# Nanobody design against a Streptomycetaceae SH3 domain-containing protein

The target is an SH3 domain-containing protein from Streptomycetaceae.

Target sequence: MNNLLRRAAMTAVAAAAAVGLAAEPALAATNPTWIGLSTSHGVGVYSNYYASSSKIAPDLFPANGASVEADCWVAGGYVGNDGDVWYHVTWIYLGTPSQTGFPQPANGWVFGPYVDGAAAFHNGTLPNCNA

Starting nanobody, numbered sequentially along the chain: QVQLVESGGGLVQPGGSLRLSCAASGFTFSILEMGWYRQAPGKQRELVARFFQGGSTDYADSVKGRFTISGDNAKNTVYLQMNSLKPEDTAVYYCNALAVRRGTRGGPEEYWGQGTQVTVSS

All structures and binding effects here come from a prediction model, and none is measured.

## 1. T28F/S30G

T28F/S30G, in CDR1, is predicted to be very harmful. In the starting design, S30 rests against target W34, while T28 makes no lasting contact. Glycine removes a side chain and phenylalanine adds a bulky ring, but the variant has no reliable pose and neither edit can be singled out.

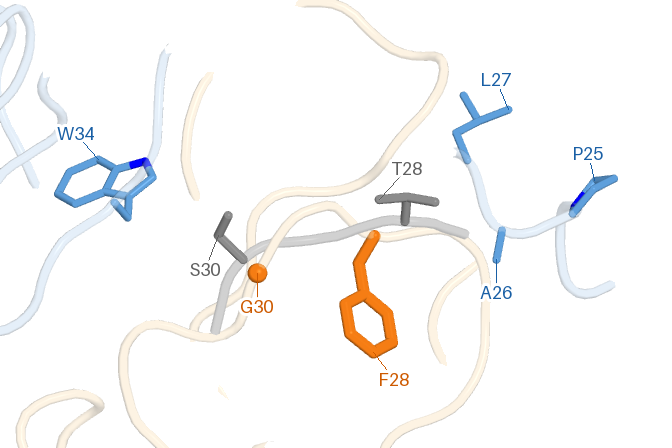
T28F/S30G overlaid on the earlier pose near target P25, A26, L27 and W34, with old side chains gray, new ones orange and target residues blue. The close-ups each come from a single predicted structure, whose polar contacts are dashed; the description keeps to bonds found in a majority of the models.

## 2. S30V

With S30V alone, predicted binding is sharply reduced. Valine would put a nonpolar group beside target W34, which seems chemically reasonable, yet the model cannot place this variant with confidence. The contacts do not explain the result.

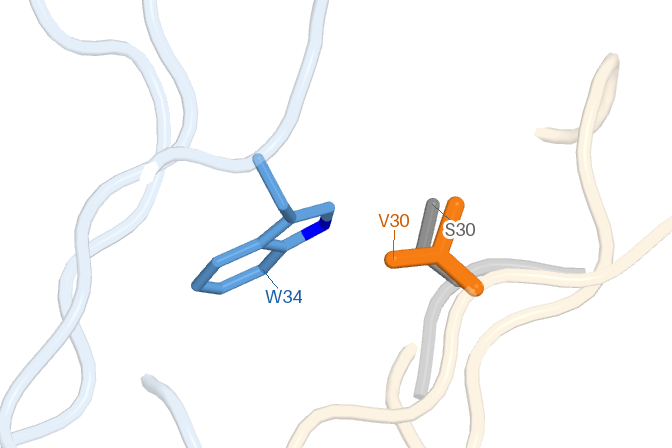
S30V overlaid on the earlier pose beside target W34.

## 3. Q53M/V100F

Q53M/V100F is much less likely to bind, by the model. Q53 in CDR2 lies along target W34, I35 and G36 and hydrogen-bonds to the W34 backbone, while V100 in CDR3 also meets W34. The variant's pose is uncertain, and either edit could be responsible.

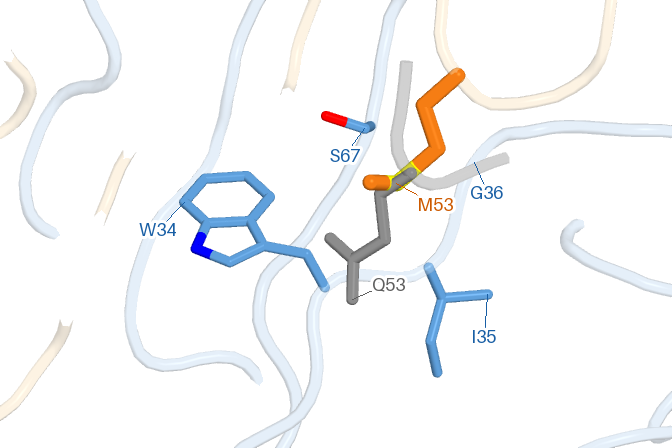
Q53M with target W34, I35, G36 and S67.

## 4. L32Y

L32Y is expected to hurt badly. This CDR1 leucine sits against target W34 and Y93. No dependable pose emerges with tyrosine, whose longer, rigid side chain may not fit beside those rings.

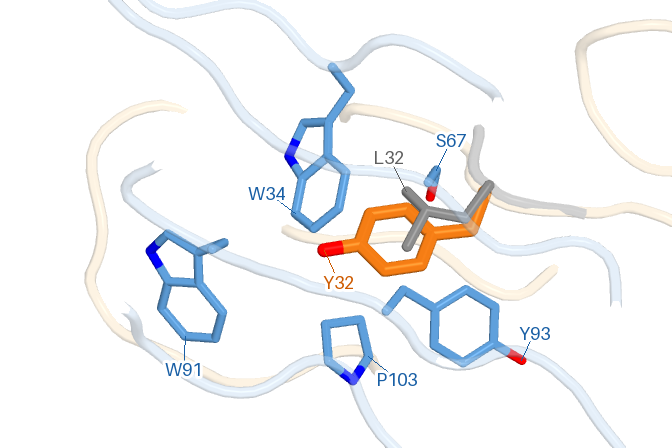
L32Y overlaid on the earlier pose near target W34, S67, W91, Y93 and P103.

## 5. N96D

N96D is expected to be a far weaker binder. N96 in CDR3 hydrogen-bonds to target R7, so aspartate might offer a salt bridge, but the model settles on no pose. Binder E33 and E110 already pair with R7, and another negative charge nearby may be unfavorable.

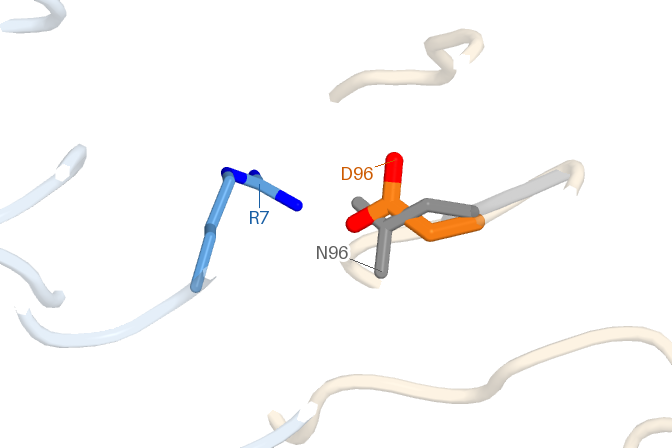
N96D overlaid on the earlier pose beside target R7.

## 6. R50H

R50H greatly reduces predicted binding. R50 in CDR2 hydrogen-bonds to target T96 but also lies near the like charge of target R7. Histidine should ease that repulsion, yet no convincing pose remains, perhaps because it lacks arginine's reach.

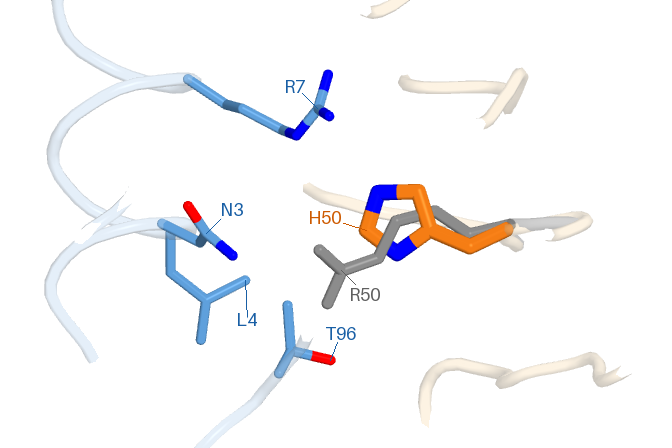
R50H overlaid on the earlier pose near target N3, L4, R7 and T96.

## 7. Q53L

Q53L is predicted to be very helpful and becomes the current lead. Leucine keeps the packing along target W34, I35 and G36 while giving up glutamine's backbone hydrogen bond. The pose shifts, and binder R50 loses its bond to target T96. A gain despite these losses suggests that nonpolar coverage of this strand matters more.

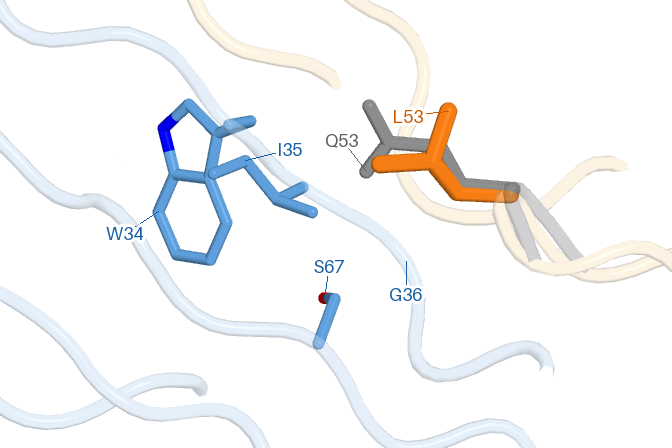
Q53L with target W34, I35, G36 and S67.

## 8. L98W

L98W is expected to be a weaker binder than the current lead. L98 in CDR3 nestles against target Y93 and P103. In a shifted pose, tryptophan meets target F102 and P103 but leaves Y93, so the larger ring appears to fit less well.

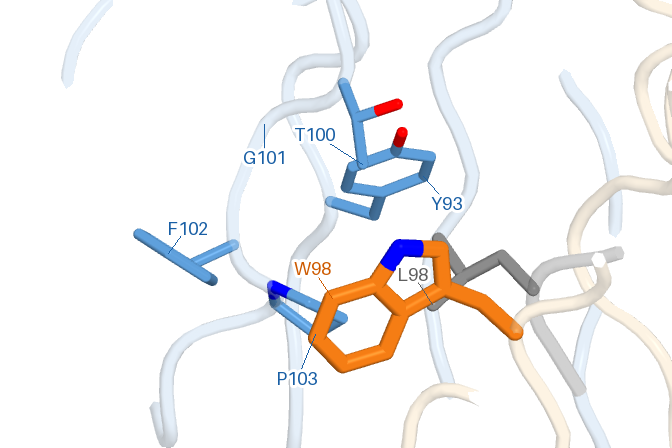
L98W with target Y93, T100, G101, F102 and P103.

## 9. G54Q

G54Q lowers predicted binding. G54 in CDR2 only grazes target G36, L37 and S38, whereas glutamine presses against target G36 and G65 and hydrogen-bonds to the P62 backbone. As the pose moves, binder D58 reaches target T96 and binder S56 loses its own bond to P62. The new contacts may not repay the cost of accommodating a side chain.

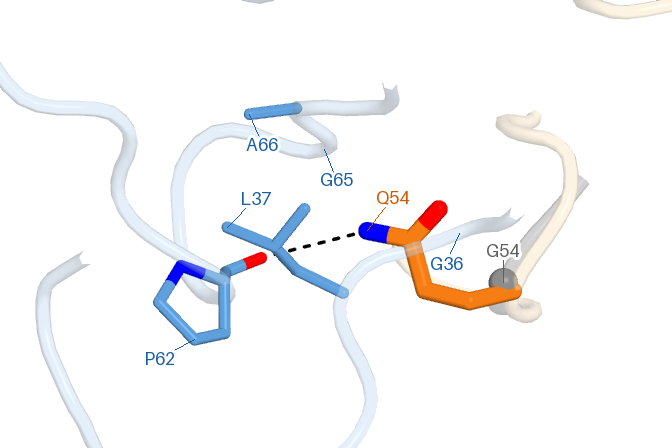
G54Q near target G36, L37, P62, G65 and A66, with the old binder overlaid on the new pose.

## 10. R50L/V100R

By the model, R50L/V100R is far less likely to bind. In the current lead, R50 only brushes target Y93 and T96, and V100 lies against target W34. The edits remove one positive charge and introduce another at a nonpolar contact. The variant has no reliable pose, and their effects cannot be separated.

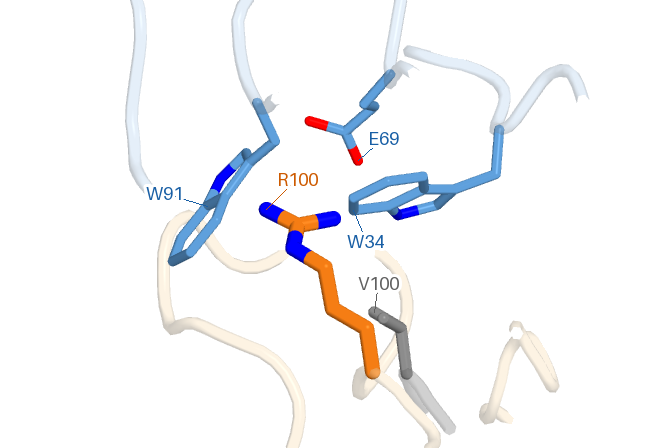
V100R overlaid on the earlier pose near target W34, E69 and W91.

## 11. S30V

S30V, now made alongside L53, improves predicted binding and is carried forward. Like serine, valine sits against target W34, and the pose shifts. The same edit was predicted to be very harmful in variant 2, which differs only in having Q53. Perhaps L53 positions the binder so that valine's nonpolar surface can be put to use.

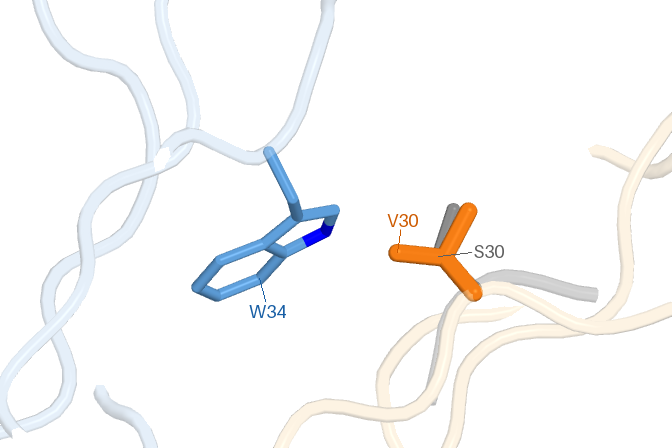
S30V beside target W34, with the old binder overlaid on the new pose.

## 12. V100I

V100I is predicted to be harmful. Isoleucine still meets target W34, but the pose changes: binder L32 gains contact with target Y93, while binder F52 loses Y93 and binder P108 loses W34. One extra methylene seems enough to disturb the neighboring packing.

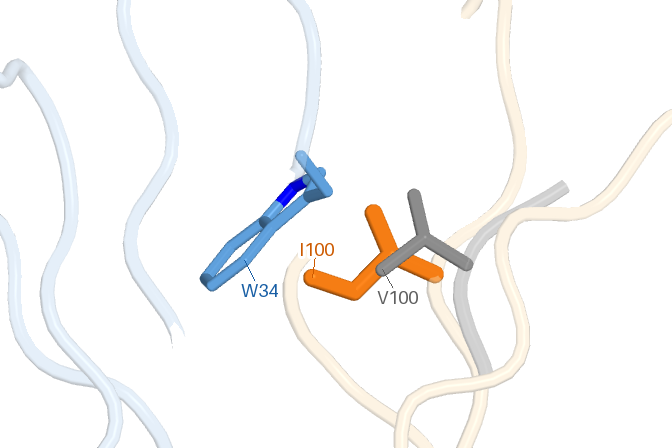
V100I beside target W34, with the old binder overlaid on the new pose.

## 13. G54D

With G54D, predicted binding falls steeply. Aspartate brings a charge to where glycine skims target G36, L37 and S38, and the model finds no trustworthy pose. Together with G54Q, this suggests that the site lacks room or that the loop needs glycine's flexibility.

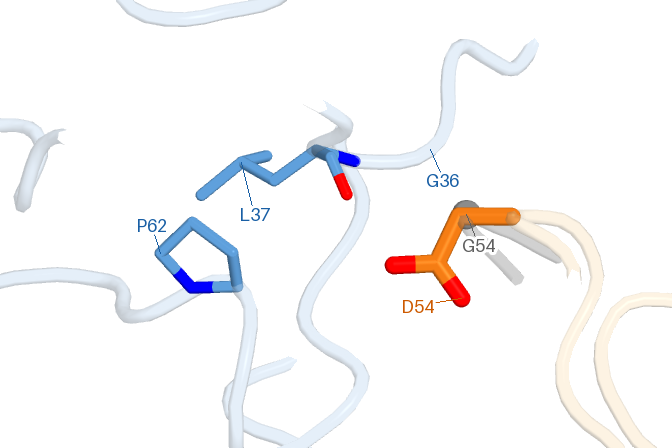
G54D overlaid on the earlier pose near target G36, L37 and P62.

## 14. S56A/N96Y

S56A/N96Y is expected to be a stronger binder and becomes the current lead. S56 in CDR2 hydrogen-bonds to the backbone of target P62 and G65, whereas alanine only lightly touches P62, A63 and G65. N96 grazes target R6, and tyrosine has no lasting target contact. The pose shifts and binder E110 comes to rest on target F102. The benefit may be indirect, and neither edit can take the credit alone.

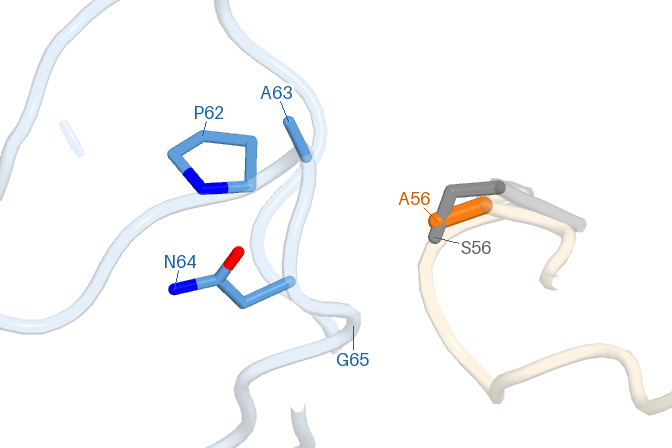
S56A with target P62, A63, N64 and G65.

## 15. F52N

F52N is expected to hurt severely. This CDR2 phenylalanine spans target G65, Y93 and T96. A small polar amide probably cannot replace that broad nonpolar face, and the variant's placement becomes uncertain.

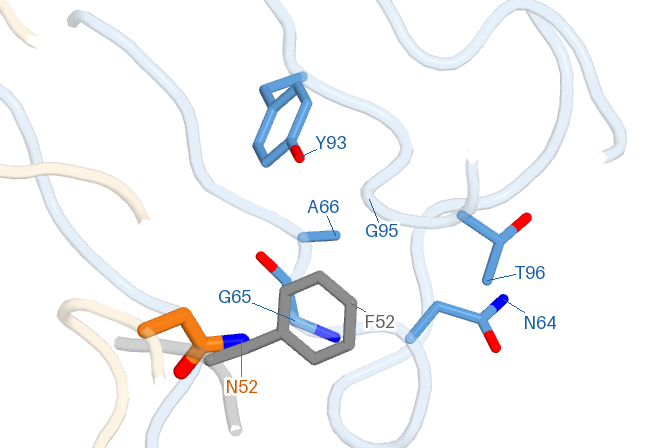
F52N with target N64, G65, A66, Y93, G95 and T96.

## 16. L53V

L53V makes binding less likely, by the model. Leucine covers target W34, I35 and G36, but valine, in a shifted pose, only skims target G36 and S67. Nonpolar character alone seems insufficient without the length to reach the strand.

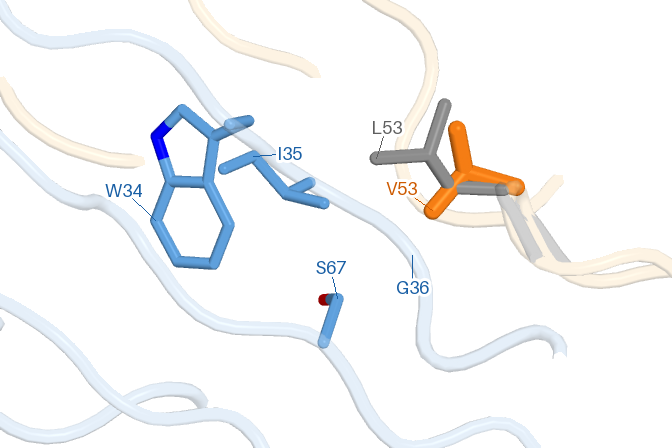
L53V with target W34, I35, G36 and S67.

## 17. G107S

G107S leaves predicted binding essentially unchanged and is not kept. Serine turns this CDR3 glycine's faint contact with target W91 into real packing, and binder R105 meets target P32 as the pose moves. These added contacts bring no evident benefit.

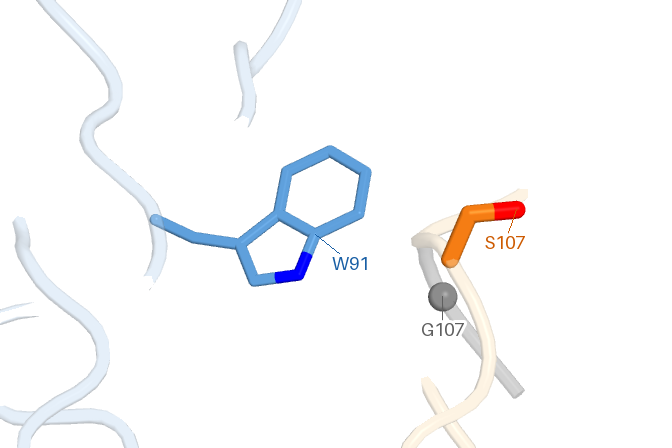
G107S beside target W91, with the old binder overlaid on the new pose.

## 18. A56V/G107E

For A56V/G107E, predicted binding is reduced. Valine rests on target A63 and glutamate on target W91, where the old residues made only glancing contact, and binder R105 again meets target P32. Extra bulk or charge may be costly, but the pair does not reveal which edit matters.

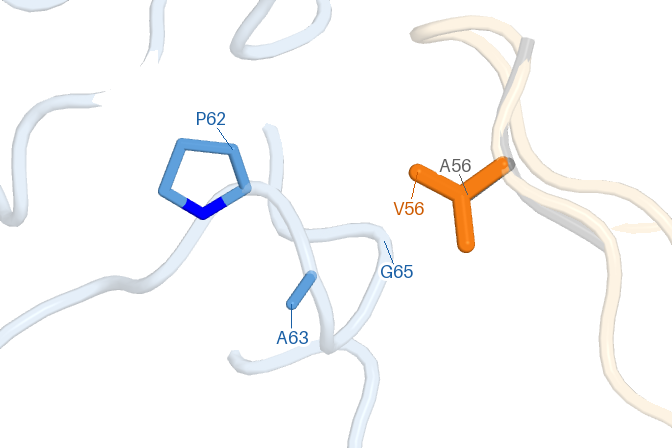
A56V near target P62, A63 and G65, with the old binder overlaid on the new pose.

## What the predictions favor

The best design overall is variant 14, carrying S30V/Q53L/S56A/N96Y. It is predicted to bind far better than the starting nanobody, and its modelled interface is confident.

Final sequence: QVQLVESGGGLVQPGGSLRLSCAASGFTFVILEMGWYRQAPGKQRELVARFFLGGATDYADSVKGRFTISGDNAKNTVYLQMNSLKPEDTAVYYCYALAVRRGTRGGPEEYWGQGTQVTVSS

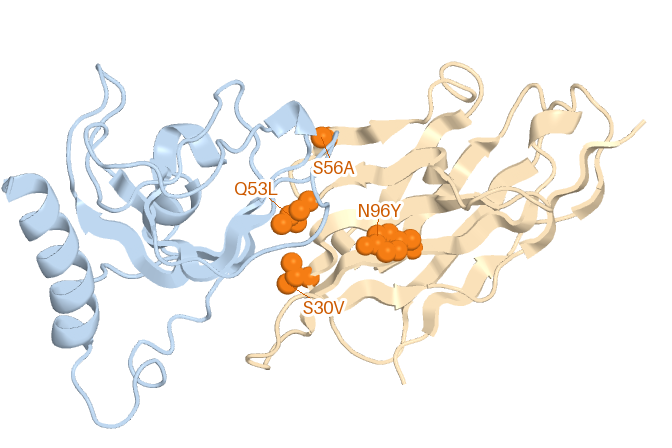
The final complex, with the target pale blue, the binder pale orange and side chains that differ from the start as orange spheres.

The predictions favor closely fitted nonpolar side chains around the target's aromatic residues. Target W34 is the hub, surrounded by binder V30, L32, L53, V100 and P108. Position 53 does best with leucine, which is long enough to cover target W34 through G36, and valine at 30 is favored only once L53 is present.

Nearby, binder F52 supplies an aromatic face for target G65, Y93 and T96, and binder L98 fits against target Y93, F102 and P103. Binder P108 also covers target W91 and P103, and binder E110 rests on F102. Binder E33 and R50 add hydrogen bonds to target Y93 and T96, respectively. The starting salt bridges to target R7 are absent from the final interface.

The predictions also favor keeping glycine at binder position 54 and taking A56 and Y96 as a pair. They argue against larger side chains at 32, 98 and 100, a shorter one at 53, a small polar one at 52, and, on the starting design, histidine at 50 or aspartate at 96. Additional contacts are worth little here unless they preserve the fit around target W34 and Y93.